User: How does a small helical binder fit a surface where aromatic rings and methionines sit beside charged side chains? The target is a tautomerase family protein from Oscillospiraceae.

Target sequence: MPIITVSYEKGQFTGDGQALLHGVREALTAAFSLPPDDVFTLLRVYEPEYVRFPKGQETSILVEVSCFSGRSAEQKERFFQLAARAVTDVGGDAEHMLAVVHDITMENWGVWGGQSAKKAFAPK

Starting minibinder: NPNRGDDPEYIRRALAEIRRMARALSQDPNPSDAAREAFELAMFEFGWHLRQRGAESPEINAELARLLRQAAQ

A model of the two together, with the target as the first chain:
């Protein structure tokens, strides 16, 4: 159940935002061996007055993934490569894609009406 | 069926992977933190998938409990 957020400044990426989100989801599910329907995907398109990217980075596409800790470096590297291809495939600037994977340990996930994932999956 | 709640191919594959990890952990006198973490990740994602898709069963739950005990030795 990873959470993917894709963010960019409106007008700097002018391609299909839903196609971009789909491509990044496919990149993650291929690299992490997950069903696509097990992944949450969010698109954040910022108006220019609400975003300030570094100078020369205005075309950036930010890709953030929150997931349970335990994926290998090789799996993450595969994700970065596939995500960059997905950005290029929809006319984005893959040179300025910045992808971050947040490894979040079990006790930091709340599930099923407020249960700790650590307690929900503890040995019974 | 494009609206099917479960994914039988994923369930088979994920369970096979979890079984392999549990056996490897039980056979390793000094398992790494990384190996333990990978097992816990697989267990969580599988359990979450089953519940979200309405595919939980007493048989699967019993097997997951056995695999947890096997991994802990």
């Amino acid at each position: 159940m990873p959470i993917i957020t894709v963010s960019y400044e409106k007008g700097q990426f002018t391609g299909d935002g839903q196609a971009l989100l789909h491509g990044v989801r496919e990149a993650l599910t291929a690299a992490f061996s997950l069903p696509p329907d097990d992944v949450f995907t969010l698109l954040r398109v910022y108006e220019p007055e609400y975003v300030r990217f570094p100078k020369g980075q205005e075309t950036s596409i930010l890709v953030e993934v929150s997931c349970f800790s335990g994926r290998s470096a090789e799996q993450k590297e595969r994700f970065f490569q596939l995500a960059a291809r997905a950005v290029t495939d929809v006319g984005g600037d893959a040179e300025h894609m910045l992808a971050v994977v947040h490894d979040i340990t079990m006790e930091n996930w709340g599930v099923w009406g407020g249960q700790s994932a650590k307690k929900a999956f503890a040995p019974k | 069926n494009p609206n099917r709640g479960d994914d039988p191919e994923y369930i088979r594959r994920a369970l096979a992977e979890i079984r392999r990890m549990a056996r490897a952990l039980s056979q390793d006198p000094n398992p790494s933190d990384a190996a333990r973490e990978a097992f816990e990740l697989a267990m969580f994602e599988f359990g979450w998938h089953l519940r979200q898709r309405g595919a939980e069963s007493p048989e699967i739950n019993a097997e997951l409990a056995r695999l947890l005990r096997q991994a802990a030795q």

Reply: It has to cover greasy surface while giving nearby charges a partner or access to water. This binder docks mainly through helix 2. All structures and binding effects here are computed, not measured. Each mutant is compared with the baseline, the best design so far.

User: Could Y10H, A38L and F44Y weaken the interaction?

Reply: Yes, they are predicted to weaken it. In helix 2, binder Tyr44 keeps target Phe68, Met106 and Phe121 but loses Ala117. Binder His10 still meets target Pro35, and the larger Leu38 still only grazes target Gly70. No single mutation can be blamed.

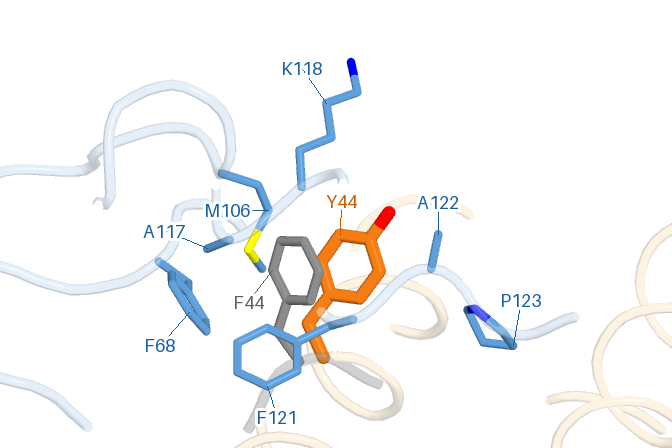
F44Y, with the old side chain gray, the new one orange, and target residues including Phe68, Met106 and Phe121 blue. Each close-up shows one of several predicted models, with close polar atoms joined by dashes; a bond that most other predictions lack is treated as absent in the text.

User: Which direction does affinity move with L41A?

Reply: Upward, in the prediction. Binder Leu41 in helix 2 touches target Phe68, Gly70 and Arg71, while alanine keeps only Phe68. However, binder Ala38 now rests on target Gly70, and binder Phe44 reaches target Val111 and Trp112. Removing bulk may let the helix settle better. L41A joins the baseline.

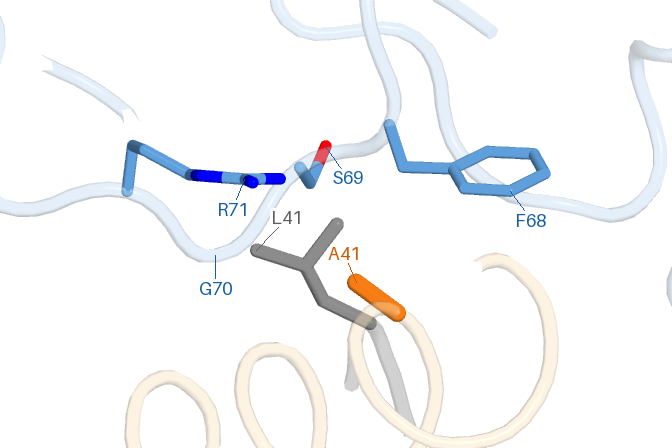
L41A beside target Phe68, Ser69, Gly70 and Arg71.

User: Do D7T, E40K and R51Y improve or worsen binding?

Reply: They worsen predicted binding. Binder position 40 trades target Phe121 for Met106, and binder Glu37 leaves target Ser69 for Met106, approaching target Glu107, which may repel it. Binder Tyr51 keeps target Trp112, while Thr7 loses a marginal contact with target Pro35.

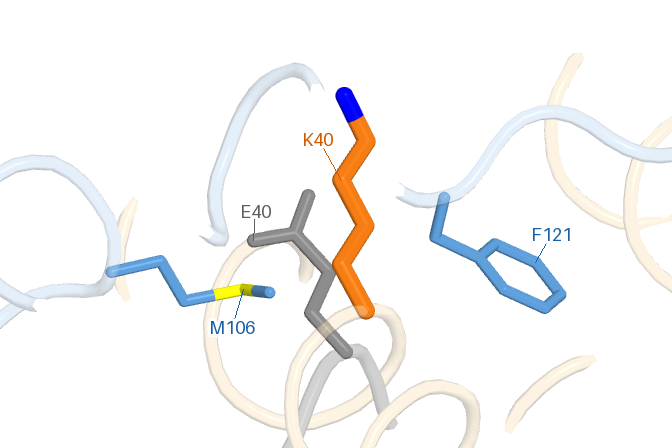
E40K with target Met106 and Phe121.

User: Does the E37A, E40D, F44I mutant show enhanced affinity over the baseline?

Reply: No, its computed affinity is diminished. Binder Ile44 loses target Met1, Val111, Trp112 and Ala117, suggesting that a branched chain cannot cover what the ring does. The shorter binder residues 37 and 40 also loosen their hold on target Ser69 and Phe121, respectively.

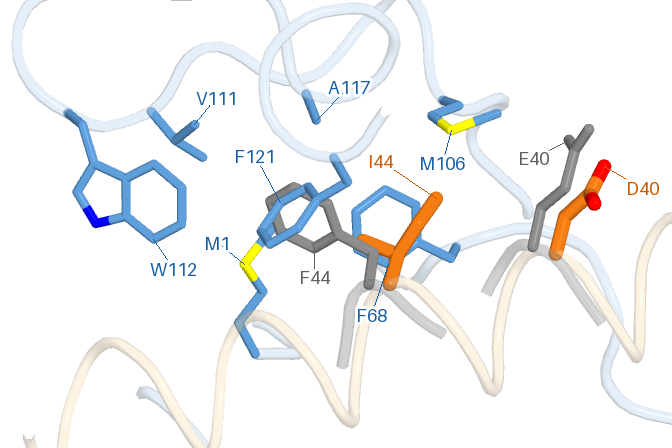
F44I and E40D with target residues including Phe68, Met106, Trp112 and Phe121.

User: Could D7E, A34Q and M43F weaken the interaction?

Reply: Unlikely; they are expected to strengthen it. In helix 2, binder Gln34 hydrogen-bonds to the backbone of target Gly70, where alanine has no lasting contact. Binder Phe43 replaces methionine against target Phe121, pairing aromatic rings, while Glu7 in binder helix 1 has no stable partner. The hydrogen bond or the ring could explain the gain. All three mutations enter the baseline.

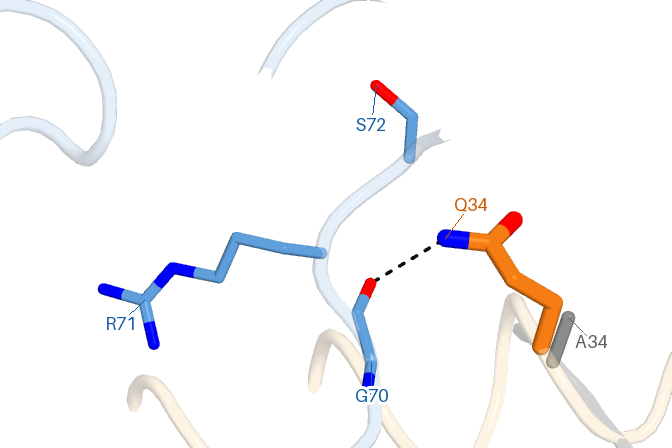
A34Q beside target Gly70, Arg71 and Ser72.

User: Which way does affinity move with E45Q?

Reply: Downward, as modelled. Binder Glu45 in helix 2 forms a salt bridge with target Arg71 and lies against Leu34 and Phe68. Neutral glutamine keeps Leu34 and hydrogen-bonds to the target's Met1 backbone, which apparently cannot replace the charge pair. Binder Gln34 also loses its hydrogen bond.

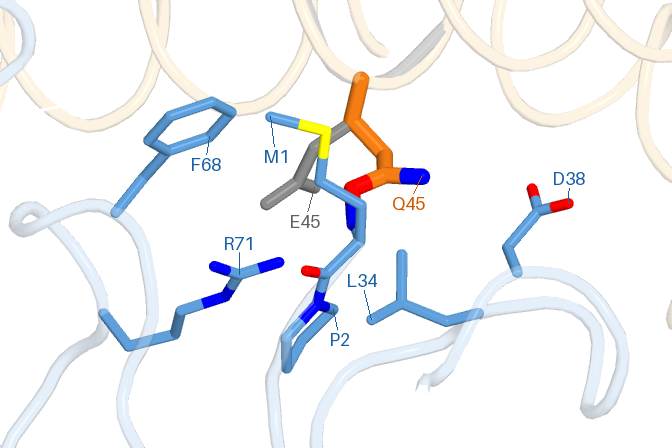
E45Q with target residues including Met1, Leu34, Phe68 and Arg71.

User: Can you tell me whether E45A improves or worsens binding?

Reply: It greatly worsens predicted binding. Alanine gives up the salt bridge to target Arg71 and hardly reaches Leu34 or Phe68. Since glutamine costs less, both charge and length probably matter here.

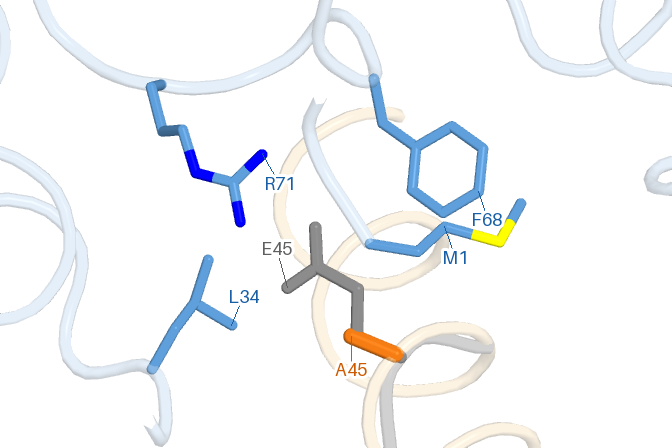
E45A with target Met1, Leu34, Phe68 and Arg71.

User: Does N1A enhance affinity over the baseline?

Reply: No, predicted affinity is comparable. The binder's first residue loses a hydrogen bond to target Glu26. Such a bond at a loose chain end may be worth little in competition with water. The baseline keeps Asn1.

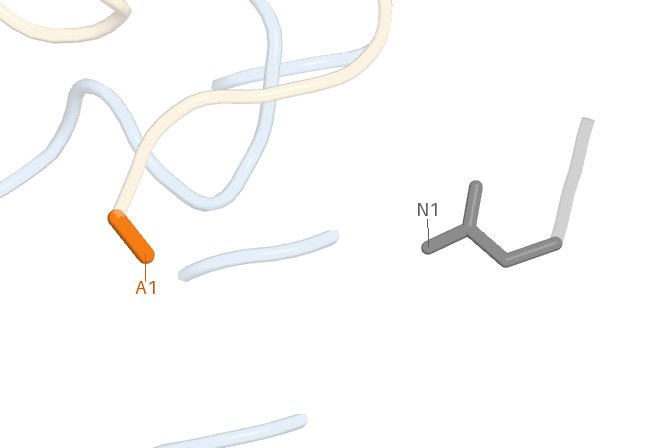
N1A, with the old binder laid onto the new pose and no target residue near enough to draw.

User: Could F39Y weaken the interaction?

Reply: Unlikely; it is expected to stay similar. Binder Phe39 in helix 2 touches target Phe121, and tyrosine does not sustain that contact, which therefore seems dispensable. The baseline is unchanged.

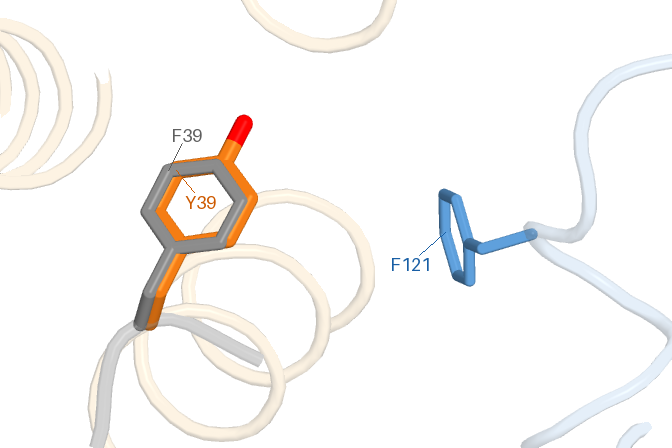
F39Y with target Phe121.

User: Where does affinity go with F44Q, L64W and L68G?

Reply: Sharply downward in the prediction, and the binder shifts position. Its polar Gln44 retains only target Phe68, Met106 and Phe121. In binder helix 3, Gly68 loses leucine's contacts with target Phe121 and Pro123, while binder Trp64 merely brushes Phe121. Lost hydrophobic packing is a plausible cause, and glycine may also destabilize the helix.

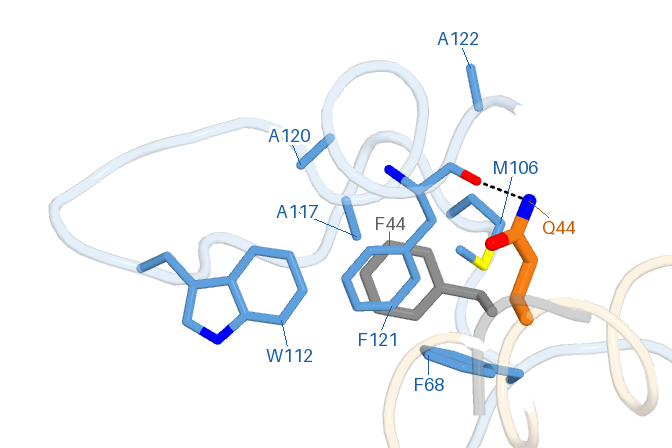
F44Q with target residues including Phe68, Met106, Trp112 and Phe121.

User: Does R4D improve or worsen binding?

Reply: Neither; the computed effect looks neutral. Arg4, in the binder's opening loop, pairs with target Asp37 but sits near positive target Arg25. Aspartate touches target Pro36 instead. Losing an attraction and a repulsion together may cancel out, and the baseline keeps Arg4.

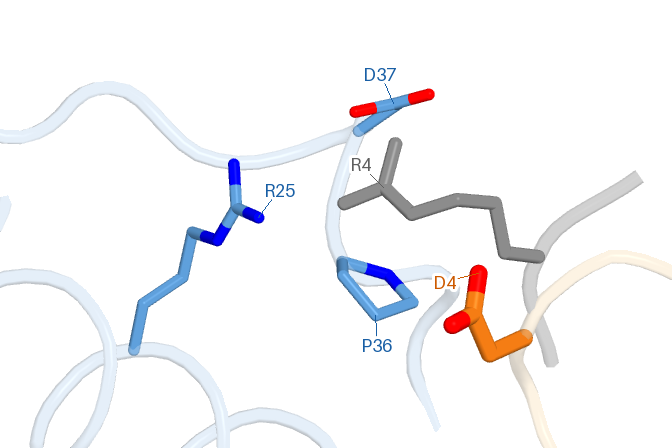
R4D with target Arg25, Pro36 and Asp37.

User: Does the E40K, F43Y, E45R mutant bind more tightly than the baseline?

Reply: No, predicted binding is far weaker. The binder cannot be placed reliably, so its new contacts are unknown. In the baseline, binder Glu40 and Phe43 touch target Phe121, and binder Glu45 pairs with target Arg71. Arginine at 45 could turn that attraction into repulsion, though its effect is not isolated.

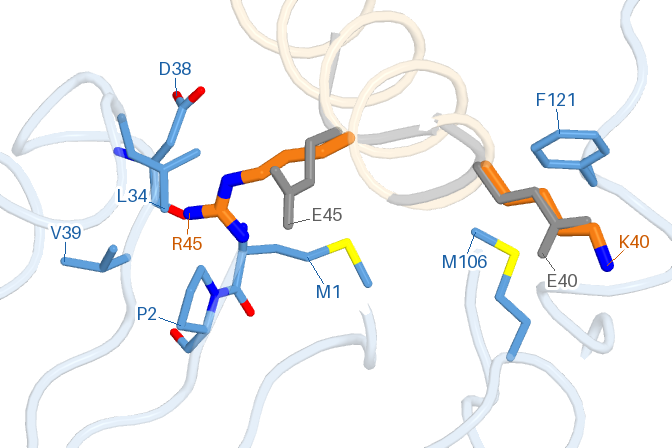
E45R and E40K laid onto the earlier design's pose, with target residues including Leu34, Asp38, Met106 and Phe121.

User: Could R4N, E40M and R53N weaken the interaction?

Reply: Unlikely; modelled binding stays similar. Binder positions 4 and 53 lose their salt bridges to target Asp37 and Asp38, and binder Met40 keeps target Met106 but not Phe121. The lost contacts appear nonessential, unless the mutations offset each other. None is carried forward.

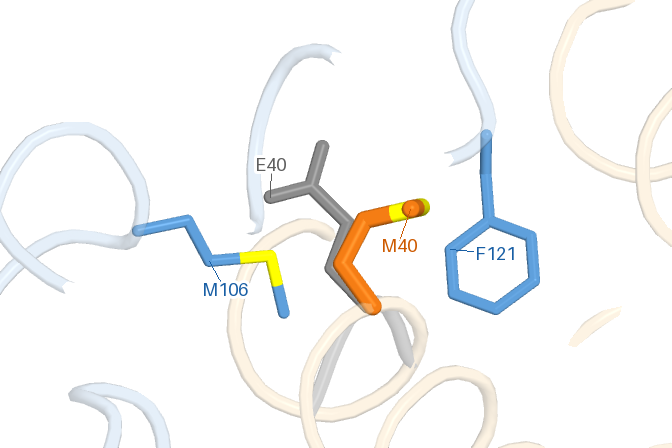
E40M with target Met106 and Phe121.

User: Which direction does affinity move with N1V, F44Y and R51F?

Reply: Steeply downward, as computed, with a shifted binding pose. Binder Tyr44 loses target Met1, Val111, Trp112, Ala117 and Ala120, perhaps because its hydroxyl suits this nonpolar patch poorly. Binder Val1 loses the bond to target Glu26, and binder Phe51 still touches target Trp112. The size of the drop may reflect the combination.

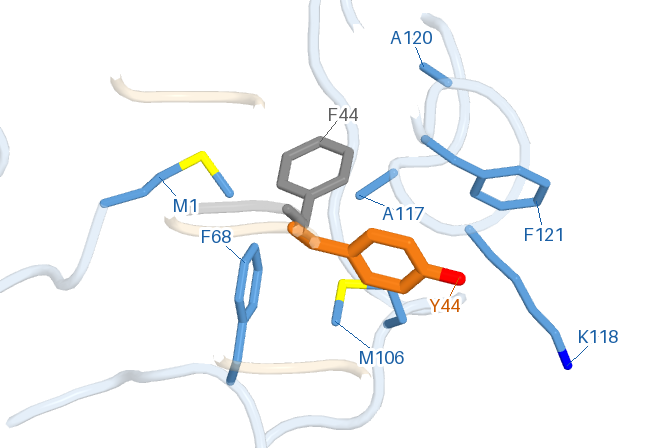
F44Y with target residues including Met1, Phe68, Met106 and Phe121.

User: Can you tell me whether F44V improves or worsens binding?

Reply: It worsens predicted binding. Valine keeps only target Phe68, Met106 and Phe121, and binder Glu40, Phe43 and Leu68 all lose contact with that Phe121. This single mutation suggests that position 44 needs size and shape as well as hydrophobicity.

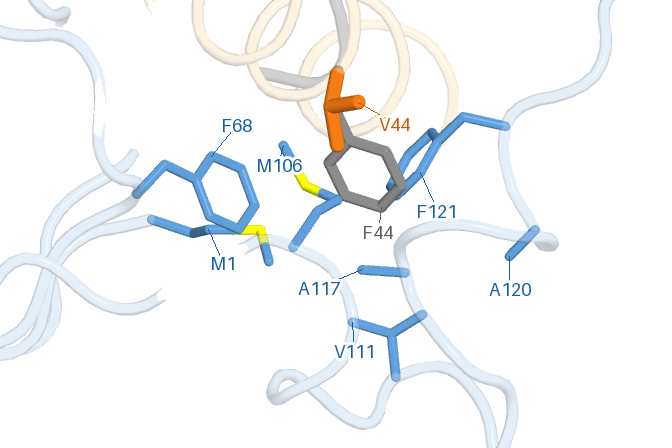
F44V with target residues including Phe68, Met106, Val111 and Phe121.

User: Does the R4M, F44Y, L68F mutant show enhanced affinity?

Reply: No, expected affinity is diminished. Binder Tyr44 gains target Lys118 but loses much of the nonpolar patch, including Val111 and Trp112. Binder Phe68 keeps target Pro123 but loses Phe121, and binder Met4 drops arginine's charge interactions. A poorly accommodated hydroxyl again fits, without being proved.

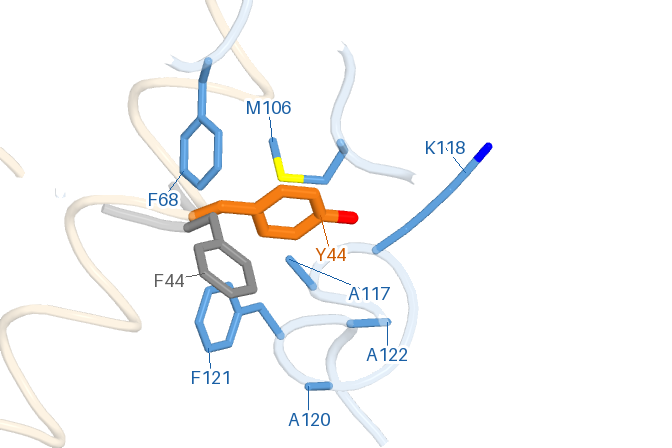
F44Y with target residues including Phe68, Met106, Lys118 and Phe121.

User: Which design comes out best?

Reply: The one carrying D7E, A34Q, L41A and M43F. It is predicted to bind far better than the start, with a confidently modelled interface.

Final sequence: NPNRGDEPEYIRRALAEIRRMARALSQDPNPSDQAREAFEAAFFEFGWHLRQRGAESPEINAELARLLRQAAQ

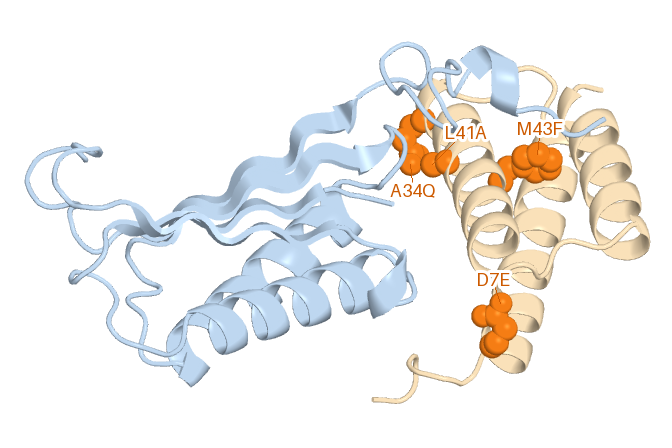
The final complex, with the target pale blue, the binder pale orange and side chains that differ from the start as orange spheres.

User: What does this target want from a binder?

Reply: The predictions favor an interface built on binder helix 2. Position 44 suits phenylalanine, spanning the target's nonpolar patch around Phe68, Met106, Trp112 and Phe121. Position 45 suits glutamate, paired with target Arg71, and position 41 does better with small alanine than with leucine. Binder Gln34, reaching the target's Gly70 backbone, and binder Phe43, against target Phe121, are favored as part of a group.

Binder Trp48 and His49 contact the region around target Asp38 but are never varied, and binder Leu68 adds packing whose separate value is unknown. Positions 1, 4, 39 and 53 appear more tolerant. The predictions argue against neutralizing or shortening Glu45, restoring bulk at 41, or replacing Phe44 with something smaller or more polar.